Minibinder design against a bacterial DNA-binding protein

The target is a DNA-binding protein from Bacteria, and the binder is an 80-residue minibinder.

Target sequence: MLTKEFAQRSGLSEKQVRKIVQHLEERGYHLNKTEYRGREATDFKEEDIELFQEITERVARTNSYDLAFEELEQEKDFLQVIVKEDKQHLPSDQQVPQLINELRNEINKMREERQMLGQMVSQVHQQQEELKALHTQLNQQLESNSKSLESLTAAQKEQSEQWSQTQQSIETQTKEQQALAQSIQNSEKKGFFQRLFGG

Starting binder sequence: GFKERMAKSRRLLLQLRLYARAHAPEGTEAIRRLEQQVIEASHALLMLSIQANAKSPEEYERLKAQAEQLHQRAEQQLQQ

In silico complex, binder last:
Amino acid sequence: MLTKEFAQRSGLSEKQVRKIVQHLEERGYHLNKTEYRGREATDFKEEDIELFQEITERVARTNSYDLAFEELEQEKDFLQVIVKEDKQHLPSDQQVPQLINELRNEINKMREERQMLGQMVSQVHQQQEELKALHTQLNQQLESNSKSLESLTAAQKEQSEQWSQTQQSIETQTKEQQALAQSIQNSEKKGFFQRLFGG
Amino acid sequence: GFKERMAKSRRLLLQLRLYARAHAPEGTEAIRRLEQQVIEASHALLMLSIQANAKSPEEYERLKAQAEQLHQRAEQQLQQ
């Protein structure tokens, strides 16, 4: 049966069915094919209904096709029995040693990729530790600079207070000198202002 | 990438299982040993990839727990 009829019978949308087909084929599972209006189309069987419903339920629960298929593929023989066994295109006796060698090669490539990634992760962690040490050193320098700035601000404030006290003393002396000059000017007719500027 | 390598490994395992079921049932244990090696190698690579790519400690712990759960389920299914 084609996608539209299969979707109706399985209680799924045509979009869901096509998405599941895409994921099955990407993972290497073979689906029956037929010709429809000059194009290749998936020929669904009634046995596929339960499989597609189970896939859909797991996708809904995990919110991920990848996780759903990983769960199903860990369950013994479920997908392999339903999708492929009836096709009967088994590997030949001559092909089996090659398939075993290809599988061993894939295992070795995973181990090599892990080793390479592990070396890269170690290098990144070493760089991160060096950056943390530098960051700590910079924070210590910033804290020291902040304390130096506080000390300079306090010294500036103290100088400003000392200047204010000095100005007050000068004003007091100036008033005392003005009072003395006023006394003398009443006797000698000298202007106080000329003495202040003629100084 | 990882997904492509896993897909190829699954295809190869499936073909070997079909062959053993049809022609050489005594080879089922050898195939289970090869499957165990795929599971162990893929799990080791997946865990390191999660460590390298997780954006936060919370994401790392969540992904790690999911990967370990899937690994345990695969180990249990090999015993059947």

Every structure and every change in binding described here is the output of a computational model; none of it has been measured in a laboratory.

1. The first design makes two substitutions in the binder's first helix, Arg10Ile and Leu14Phe. In the starting design, Arg10 forms a salt bridge with the target's Glu73, although it also lies near the target's Arg27, a like charge. Leu14 rests against Tyr29 in a target loop. With both changes in place, predicted affinity is lower, so the starting design remains the best design so far. Ile10 now has only a marginal contact with the target's Val83, and Phe14 has no consistent partner. The binder also sits differently, and Lys3 loses its salt bridge with Asp66. A likely factor is that isoleucine has no charge to offer Glu73, but the two substitutions cannot be separated.

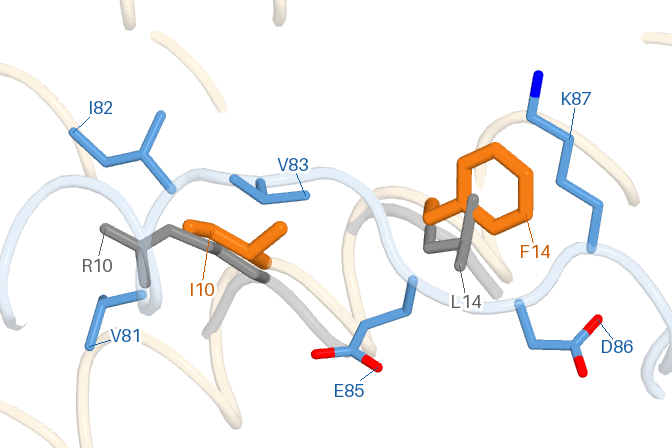
Arg10Ile and Leu14Phe, with the old side chains in gray, the new ones in orange and target residues including Val83, Glu85 and Asp86 in blue; the old binder is laid onto the new pose. The close-ups each come from a single predicted structure, whose polar contacts are dashed; the text follows the consensus of the predictions, so the two can differ.

2. Next come Ala7Glu in the first helix and Arg73Lys in the third. Ala7 is a small residue lying against the target's Arg27. Arg73 forms salt bridges with Glu71 and Glu75, with the target's Arg58 also close by. The pair is predicted to be harmless, leaving affinity about where it was, and neither change is kept. In the new model, neither Glu7 nor Lys73 holds a consistent contact with the target, and Lys3 loses its salt bridge with Asp66. In partial exchange, Ala22 and His23 of the binder now touch Leu90. The contacts at position 73 appear to be ones the interface can spare.

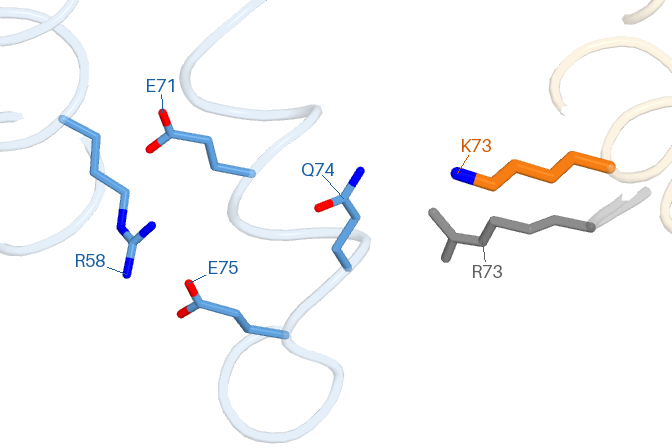
Arg73Lys, shown with the target's Arg58, Glu71, Gln74 and Glu75.

3. Here a single substitution, Arg73Gln, replaces the same arginine, with its salt bridges to Glu71 and Glu75, by a neutral polar residue. Predicted affinity is essentially unchanged, and the best design so far stays as it was. Gln73 finds no consistent partner on the target. Elsewhere, Arg10 loses its salt bridge with Glu73 and Ala7 its contact with Arg27, while Gln15 gains one with Pro91. Since glutamine cannot form a salt bridge, the charge at position 73 seems to contribute little in the model.

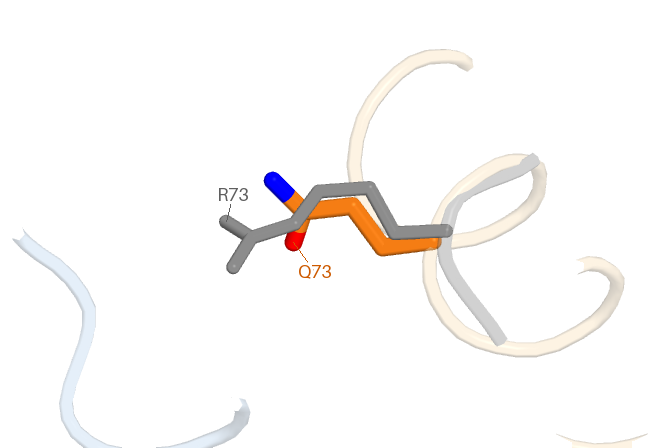
Arg73Gln, with the old binder laid onto the new pose; no target residue lies close enough to be drawn.

4. This design returns to two positions in the first helix with Arg10Gln and Leu14Arg. As before, Arg10 pairs with the target's Glu73 and Leu14 touches Tyr29. The computed result is a near tie with the best design so far, which is retained. Neither Gln10 nor Arg14 makes a consistent contact, the binder sits differently, and Lys3, Met6 and Ala7 all lose contacts. Those losses would suggest a weaker interface than the one predicted, so the contacts do not explain the tie.

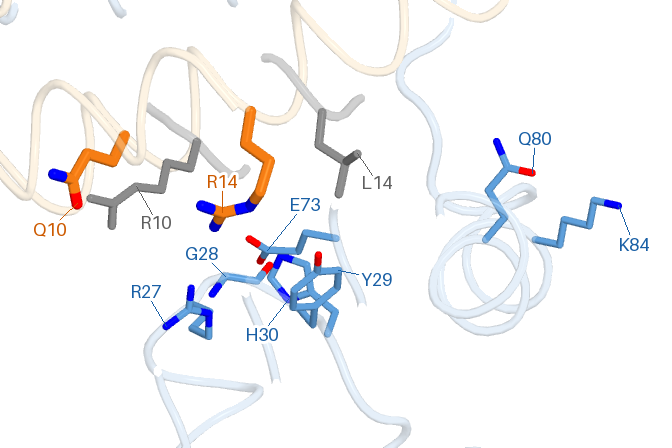
Leu14Arg and Arg10Gln, shown with target residues including Arg27, Tyr29, Glu73 and Gln80.

5. Two substitutions on different helices follow: Arg11Trp in the first and Gln37Glu in the second. Arg11 lies against Gly28 in a target loop, and Gln37 against Ile107 in a target helix. The combination is computed to be neutral, so neither change is carried forward. Trp11 touches Gly28 and His30, and its side chain hydrogen-bonds to the backbone of Gly28. Glu37 keeps Ile107 and adds a salt bridge with Arg111, as expected for a negative side chain near an arginine. Against these gains, Val38 loses Leu103 and Leu70 loses Glu70.

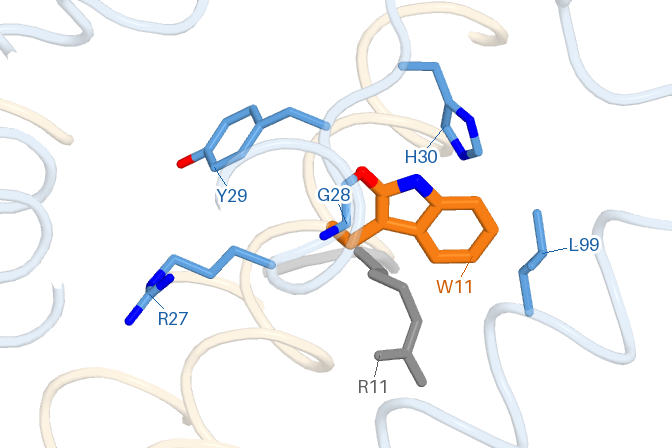
Arg11Trp, shown with the target's Arg27, Gly28, Tyr29, His30 and Leu99.

6. Arg73Lys now appears alone, keeping the positive charge at the position that pairs with Glu71 and Glu75. Predicted affinity again barely moves, and the arginine stays. Lys73 forms a salt bridge with a different target residue, Asp66, while Lys3 loses its own salt bridge with that same aspartate. Arg10 also loses its pairing with Glu73. One positive residue seems simply to take another's place beside Asp66, which would fit the lack of any net change.

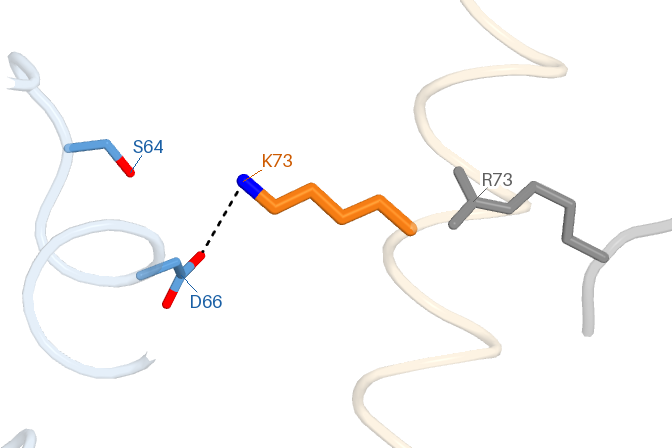
Arg73Lys, shown with the target's Ser64 and Asp66 and the old binder laid onto the new pose.

7. A single substitution in the second helix, Gln37Ser, shortens the side chain that touches the target's Ile107. The change is predicted to be very harmful: affinity falls sharply, and the model no longer places the binder reliably on the target. The best design so far is unchanged. Serine is polar like glutamine but much shorter, so it probably cannot fill the same space beside Ile107. Even so, the loss of one modest contact does not fully account for so large a drop.

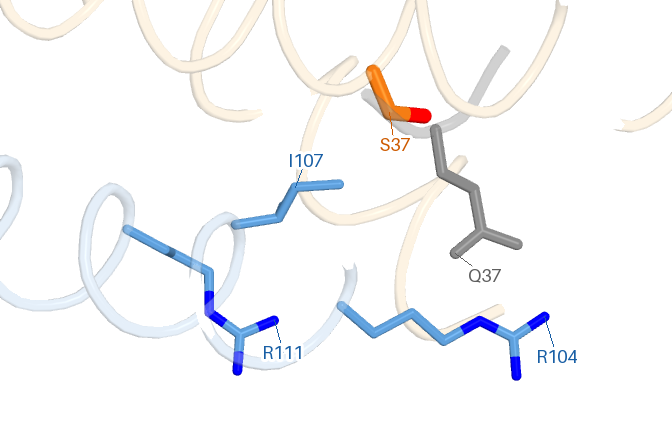
Gln37Ser, shown with the target's Arg104, Ile107 and Arg111.

8. The next pair is Ala7Ile, at the small residue against Arg27, and Arg73Met, at the arginine paired with Glu71 and Glu75. Together they leave predicted affinity about the same, and neither is adopted. Ile7 touches Glu26 instead of Arg27. Met73 lies against Leu67, Glu70 and Glu71, and its backbone hydrogen-bonds to Gln74. Arg5, Arg11 and Gln15 gain contacts too, while Lys3 loses its salt bridge with Asp66. Methionine's flexible, greasy side chain probably replaces charge pairing with nonpolar contact, without a net gain.

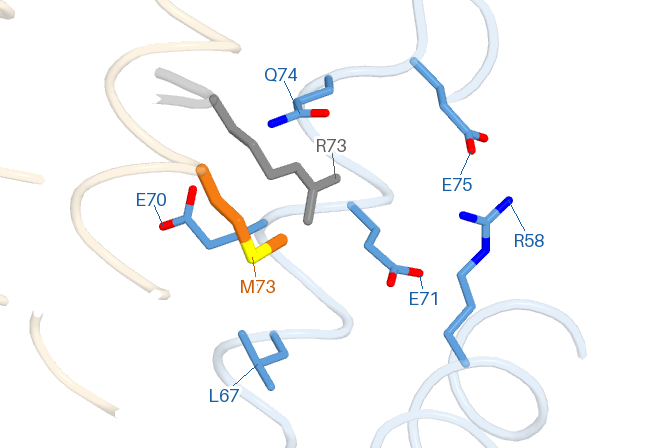
Arg73Met, shown with target residues including Leu67, Glu70, Glu71 and Gln74.

9. Near the end of the third helix, Gln77Tyr replaces a residue that touches the target's Gln74 and hydrogen-bonds through its side chain to that residue's backbone. The substitution is predicted to make no real difference, so Gln77 stays. Tyr77 keeps the hydrogen bond and extends its contacts to Glu75 and Lys76, while Ala7 loses its contact with Arg27. The larger aromatic ring covers more of the target, but that extra reach appears to be worth little here.

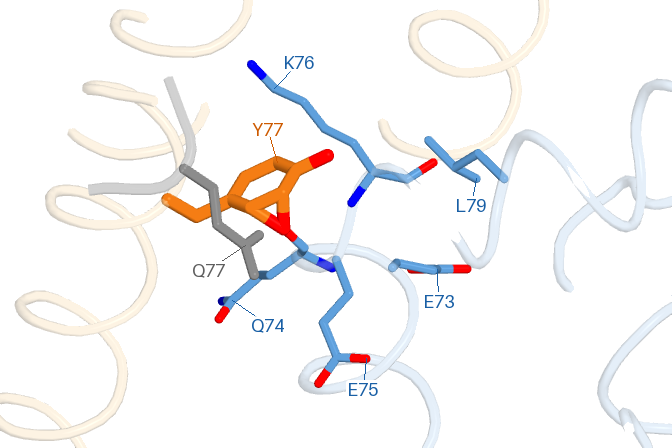
Gln77Tyr, shown with the target's Glu73, Gln74, Glu75, Lys76 and Leu79.

10. This design combines Arg10Lys in the first helix with Leu48Met in the second. Arg10 pairs with Glu73 and sits near Arg27; Leu48 touches Arg114, Leu117 and Gly118 on a target helix. Predicted affinity is higher, and both substitutions are carried forward in a new best design so far. Met48 keeps all three of leucine's contacts. Lys10 has no consistent partner in this model, and Lys3 loses its salt bridge with Asp66. The listed contacts therefore do not explain the improvement, and nothing here shows which substitution is responsible.

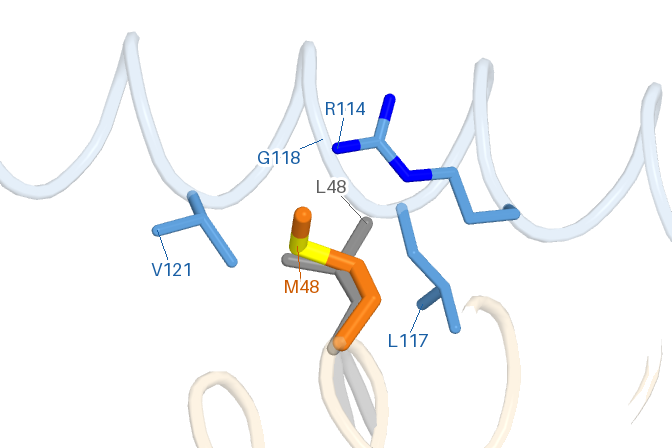
Leu48Met, shown with the target's Arg114, Leu117, Gly118 and Val121 and the old binder laid onto the new pose.

11. Building on that design, Ala41Leu enlarges a small residue in the second helix that touches only the target's Met110. The modelled interface improves, and Leu41 joins the best design so far. The new side chain reaches Ile107, Met110 and Arg111. The binder also shifts: Phe2 now touches Met110 and Arg114, and its backbone hydrogen-bonds to Glu113, while Arg5, Leu12 and Val38 each lose a contact. The simplest inference is that a larger nonpolar side chain covers more of the greasy surface around Ile107 and Met110.

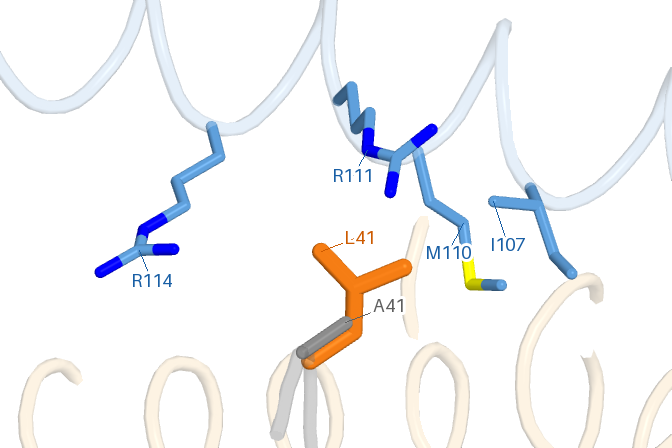
Ala41Leu, shown with the target's Ile107, Met110, Arg111 and Arg114 and the old binder laid onto the new pose.

12. The new leucine is tested straight away by Leu41Glu, together with Leu70Arg in the third helix. Leu41 touches Ile107, Met110 and Arg111. Leu70 lies against Glu70, Glu71 and Gln74, and its backbone hydrogen-bonds to Gln74. The pair is computed to be unfavorable, and both leucines stay. Glu41 keeps its predecessor's contacts and adds salt bridges with Arg111 and Arg114, but Arg70 makes no consistent contact and Phe2 loses its hold on the target. The new salt bridges evidently do not offset the other changes, though the two substitutions cannot be judged separately.

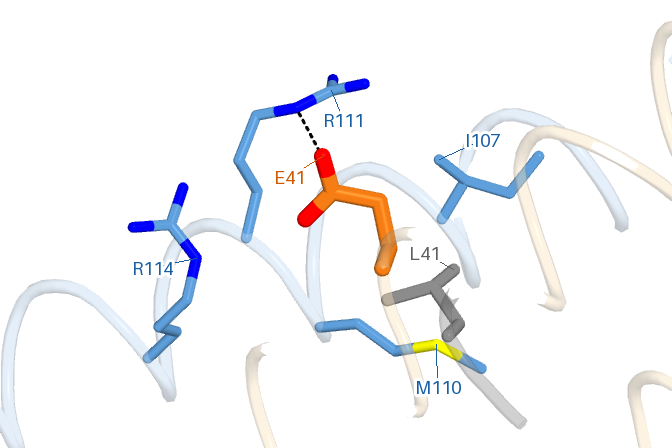
Leu41Glu, shown with the target's Ile107, Met110, Arg111 and Arg114.

13. Leu41Phe puts an aromatic ring at the same position, again replacing contacts with Ile107, Met110 and Arg111. Predicted affinity decreases, so leucine is retained. Phe41 touches Met110, Arg111 and Arg114 but no longer Ile107, and the backbone hydrogen bond from Phe2 to Glu113 disappears. Phenylalanine is nonpolar too, so its greater bulk is the likelier problem.

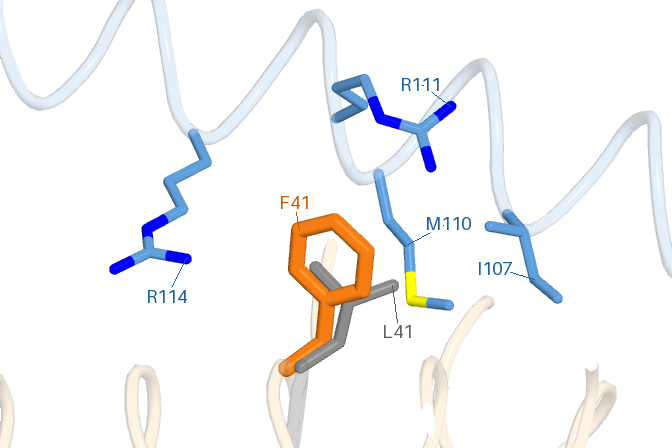
Leu41Phe, shown with the target's Ile107, Met110, Arg111 and Arg114.

14. In the first helix, Ala7Lys gives a long, positively charged side chain to the small residue that now touches both Arg27 and Tyr29. The modelled interface deteriorates badly, and Ala7 stays. Lys7 forms a salt bridge with the target's Glu26, but Lys3 loses the one it had with that same residue. Lys10 now lies near Arg27, and Arg11 touches it as well. Adding positive charge beside the target's own arginine is a plausible cause.

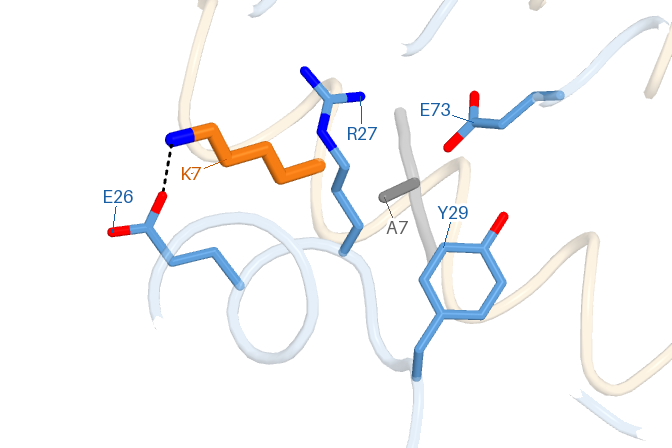
Ala7Lys, shown with the target's Glu26, Arg27, Tyr29 and Glu73.

15. Leu34Tyr, in the second helix, alters a residue that touches the target's Leu103 and Ile107. The change is predicted to be neutral, and the leucine is kept. Tyr34 holds both contacts, adds Ile100 and forms a hydrogen bond with Arg104. On paper this is a richer set of contacts, and nothing in them shows why affinity is not predicted to rise.

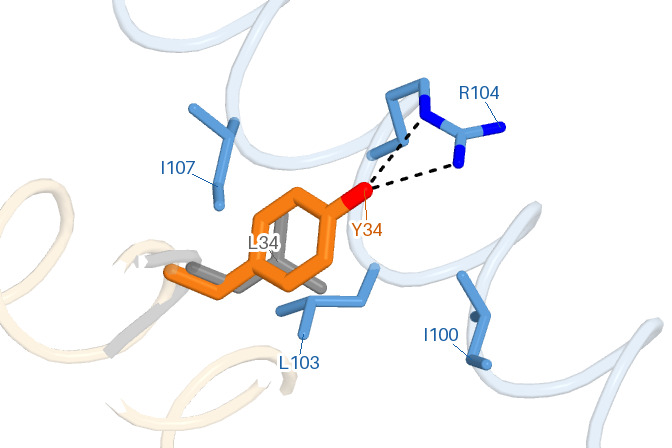
Leu34Tyr, shown with the target's Ile100, Leu103, Arg104 and Ile107.

16. Phe2Trp exchanges one aromatic residue for a larger one at the start of the first helix. Phe2 touches Met110, Glu113 and Arg114, and its backbone hydrogen-bonds to Glu113. The substitution is computed to be favorable, and Trp2 enters the best design so far. It keeps the backbone hydrogen bond and the contact with Glu113, while Leu45 takes over contacts with Met110 and Arg114. Arg5 loses its salt bridge with Glu113. Tryptophan's greater size may help this rearrangement, but the contacts alone do not make the gain obvious.

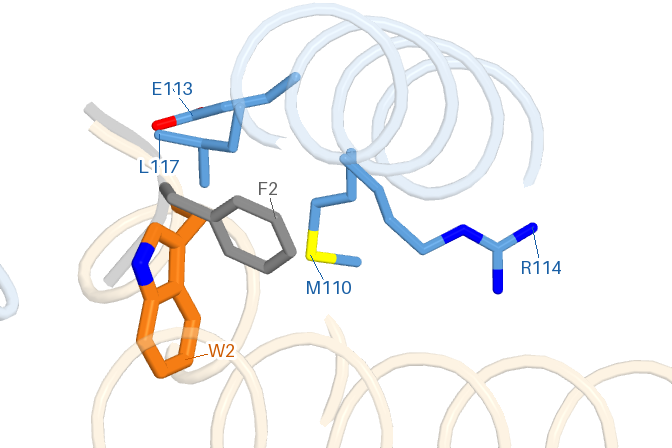
Phe2Trp, shown with the target's Met110, Glu113, Arg114 and Leu117.

17. Leu46Glu places a negative charge in the second helix, where Leu46 touches the target's Asp66, Leu67 and Glu70. Predicted affinity is much lower, and Leu46 is retained. Glu46 has no consistent contact, and Lys3 loses its salt bridge with Glu26. The likely reason is charge: a glutamate here faces two acidic target residues and gives up the nonpolar contact with Leu67.

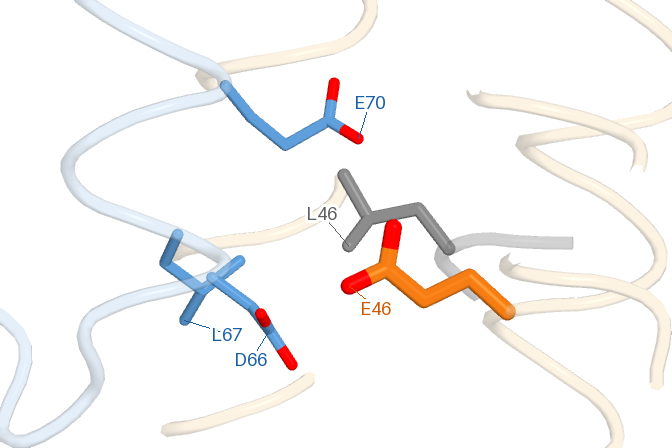
Leu46Glu, shown with the target's Asp66, Leu67 and Glu70.

The overall best is the design that introduced Trp2. It differs from the start by Phe2Trp, Arg10Lys, Ala41Leu and Leu48Met, and its predicted affinity is far higher than the starting design's.

Final binder sequence: GWKERMAKSKRLLLQLRLYARAHAPEGTEAIRRLEQQVIELSHALLMMSIQANAKSPEEYERLKAQAEQLHQRAEQQLQQ

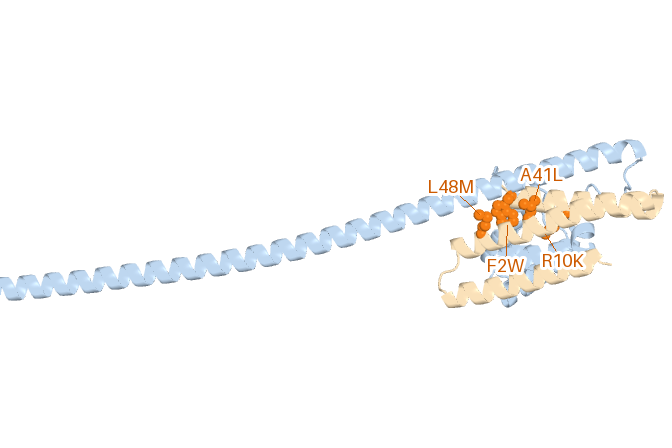
The whole final complex, with the target in pale blue, the binder in pale orange and the side chains that differ from the start as orange spheres.

What this target wants from a binder, as far as the predictions go, is a nonpolar core with charges matched around it. The second helix carries much of that core. Position 41 favors leucine: alanine is predicted to be weaker, phenylalanine is worse, and glutamate is worse in a pair with Leu70Arg. Position 46 also favors leucine, beside the target's Leu67, and a negative charge there should be avoided because Asp66 and Glu70 are close. Position 37 favors a side chain long enough to reach Ile107. Glutamine does this, glutamate is tolerated alongside Arg11Trp, and serine is strongly disfavored.

In the first helix, the predictions favor tryptophan over phenylalanine at position 2. Position 7 should not carry a positive charge near the target's Arg27; alanine serves well, and glutamate and isoleucine are tolerated in pairs. At position 10, lysine belongs to a favorable pair and in the final model forms salt bridges with Glu70 and Glu73, whereas isoleucine belongs to an unfavorable one. Its own contribution remains uncertain, as does that of methionine at position 48.

Other positions look more forgiving. Position 73 accepts lysine or glutamine with little predicted change, and methionine when paired with Ala7Ile. Tyrosine at 34 or 77 adds contacts without a predicted gain, a reminder that more contacts need not mean tighter binding. The final model also relies on Leu12, Leu13, Leu16 and Tyr19 against the target's nonpolar patches, and on Lys3 and Lys8 beside its acidic residues. None of these six was varied, so their importance is inferred from contacts alone.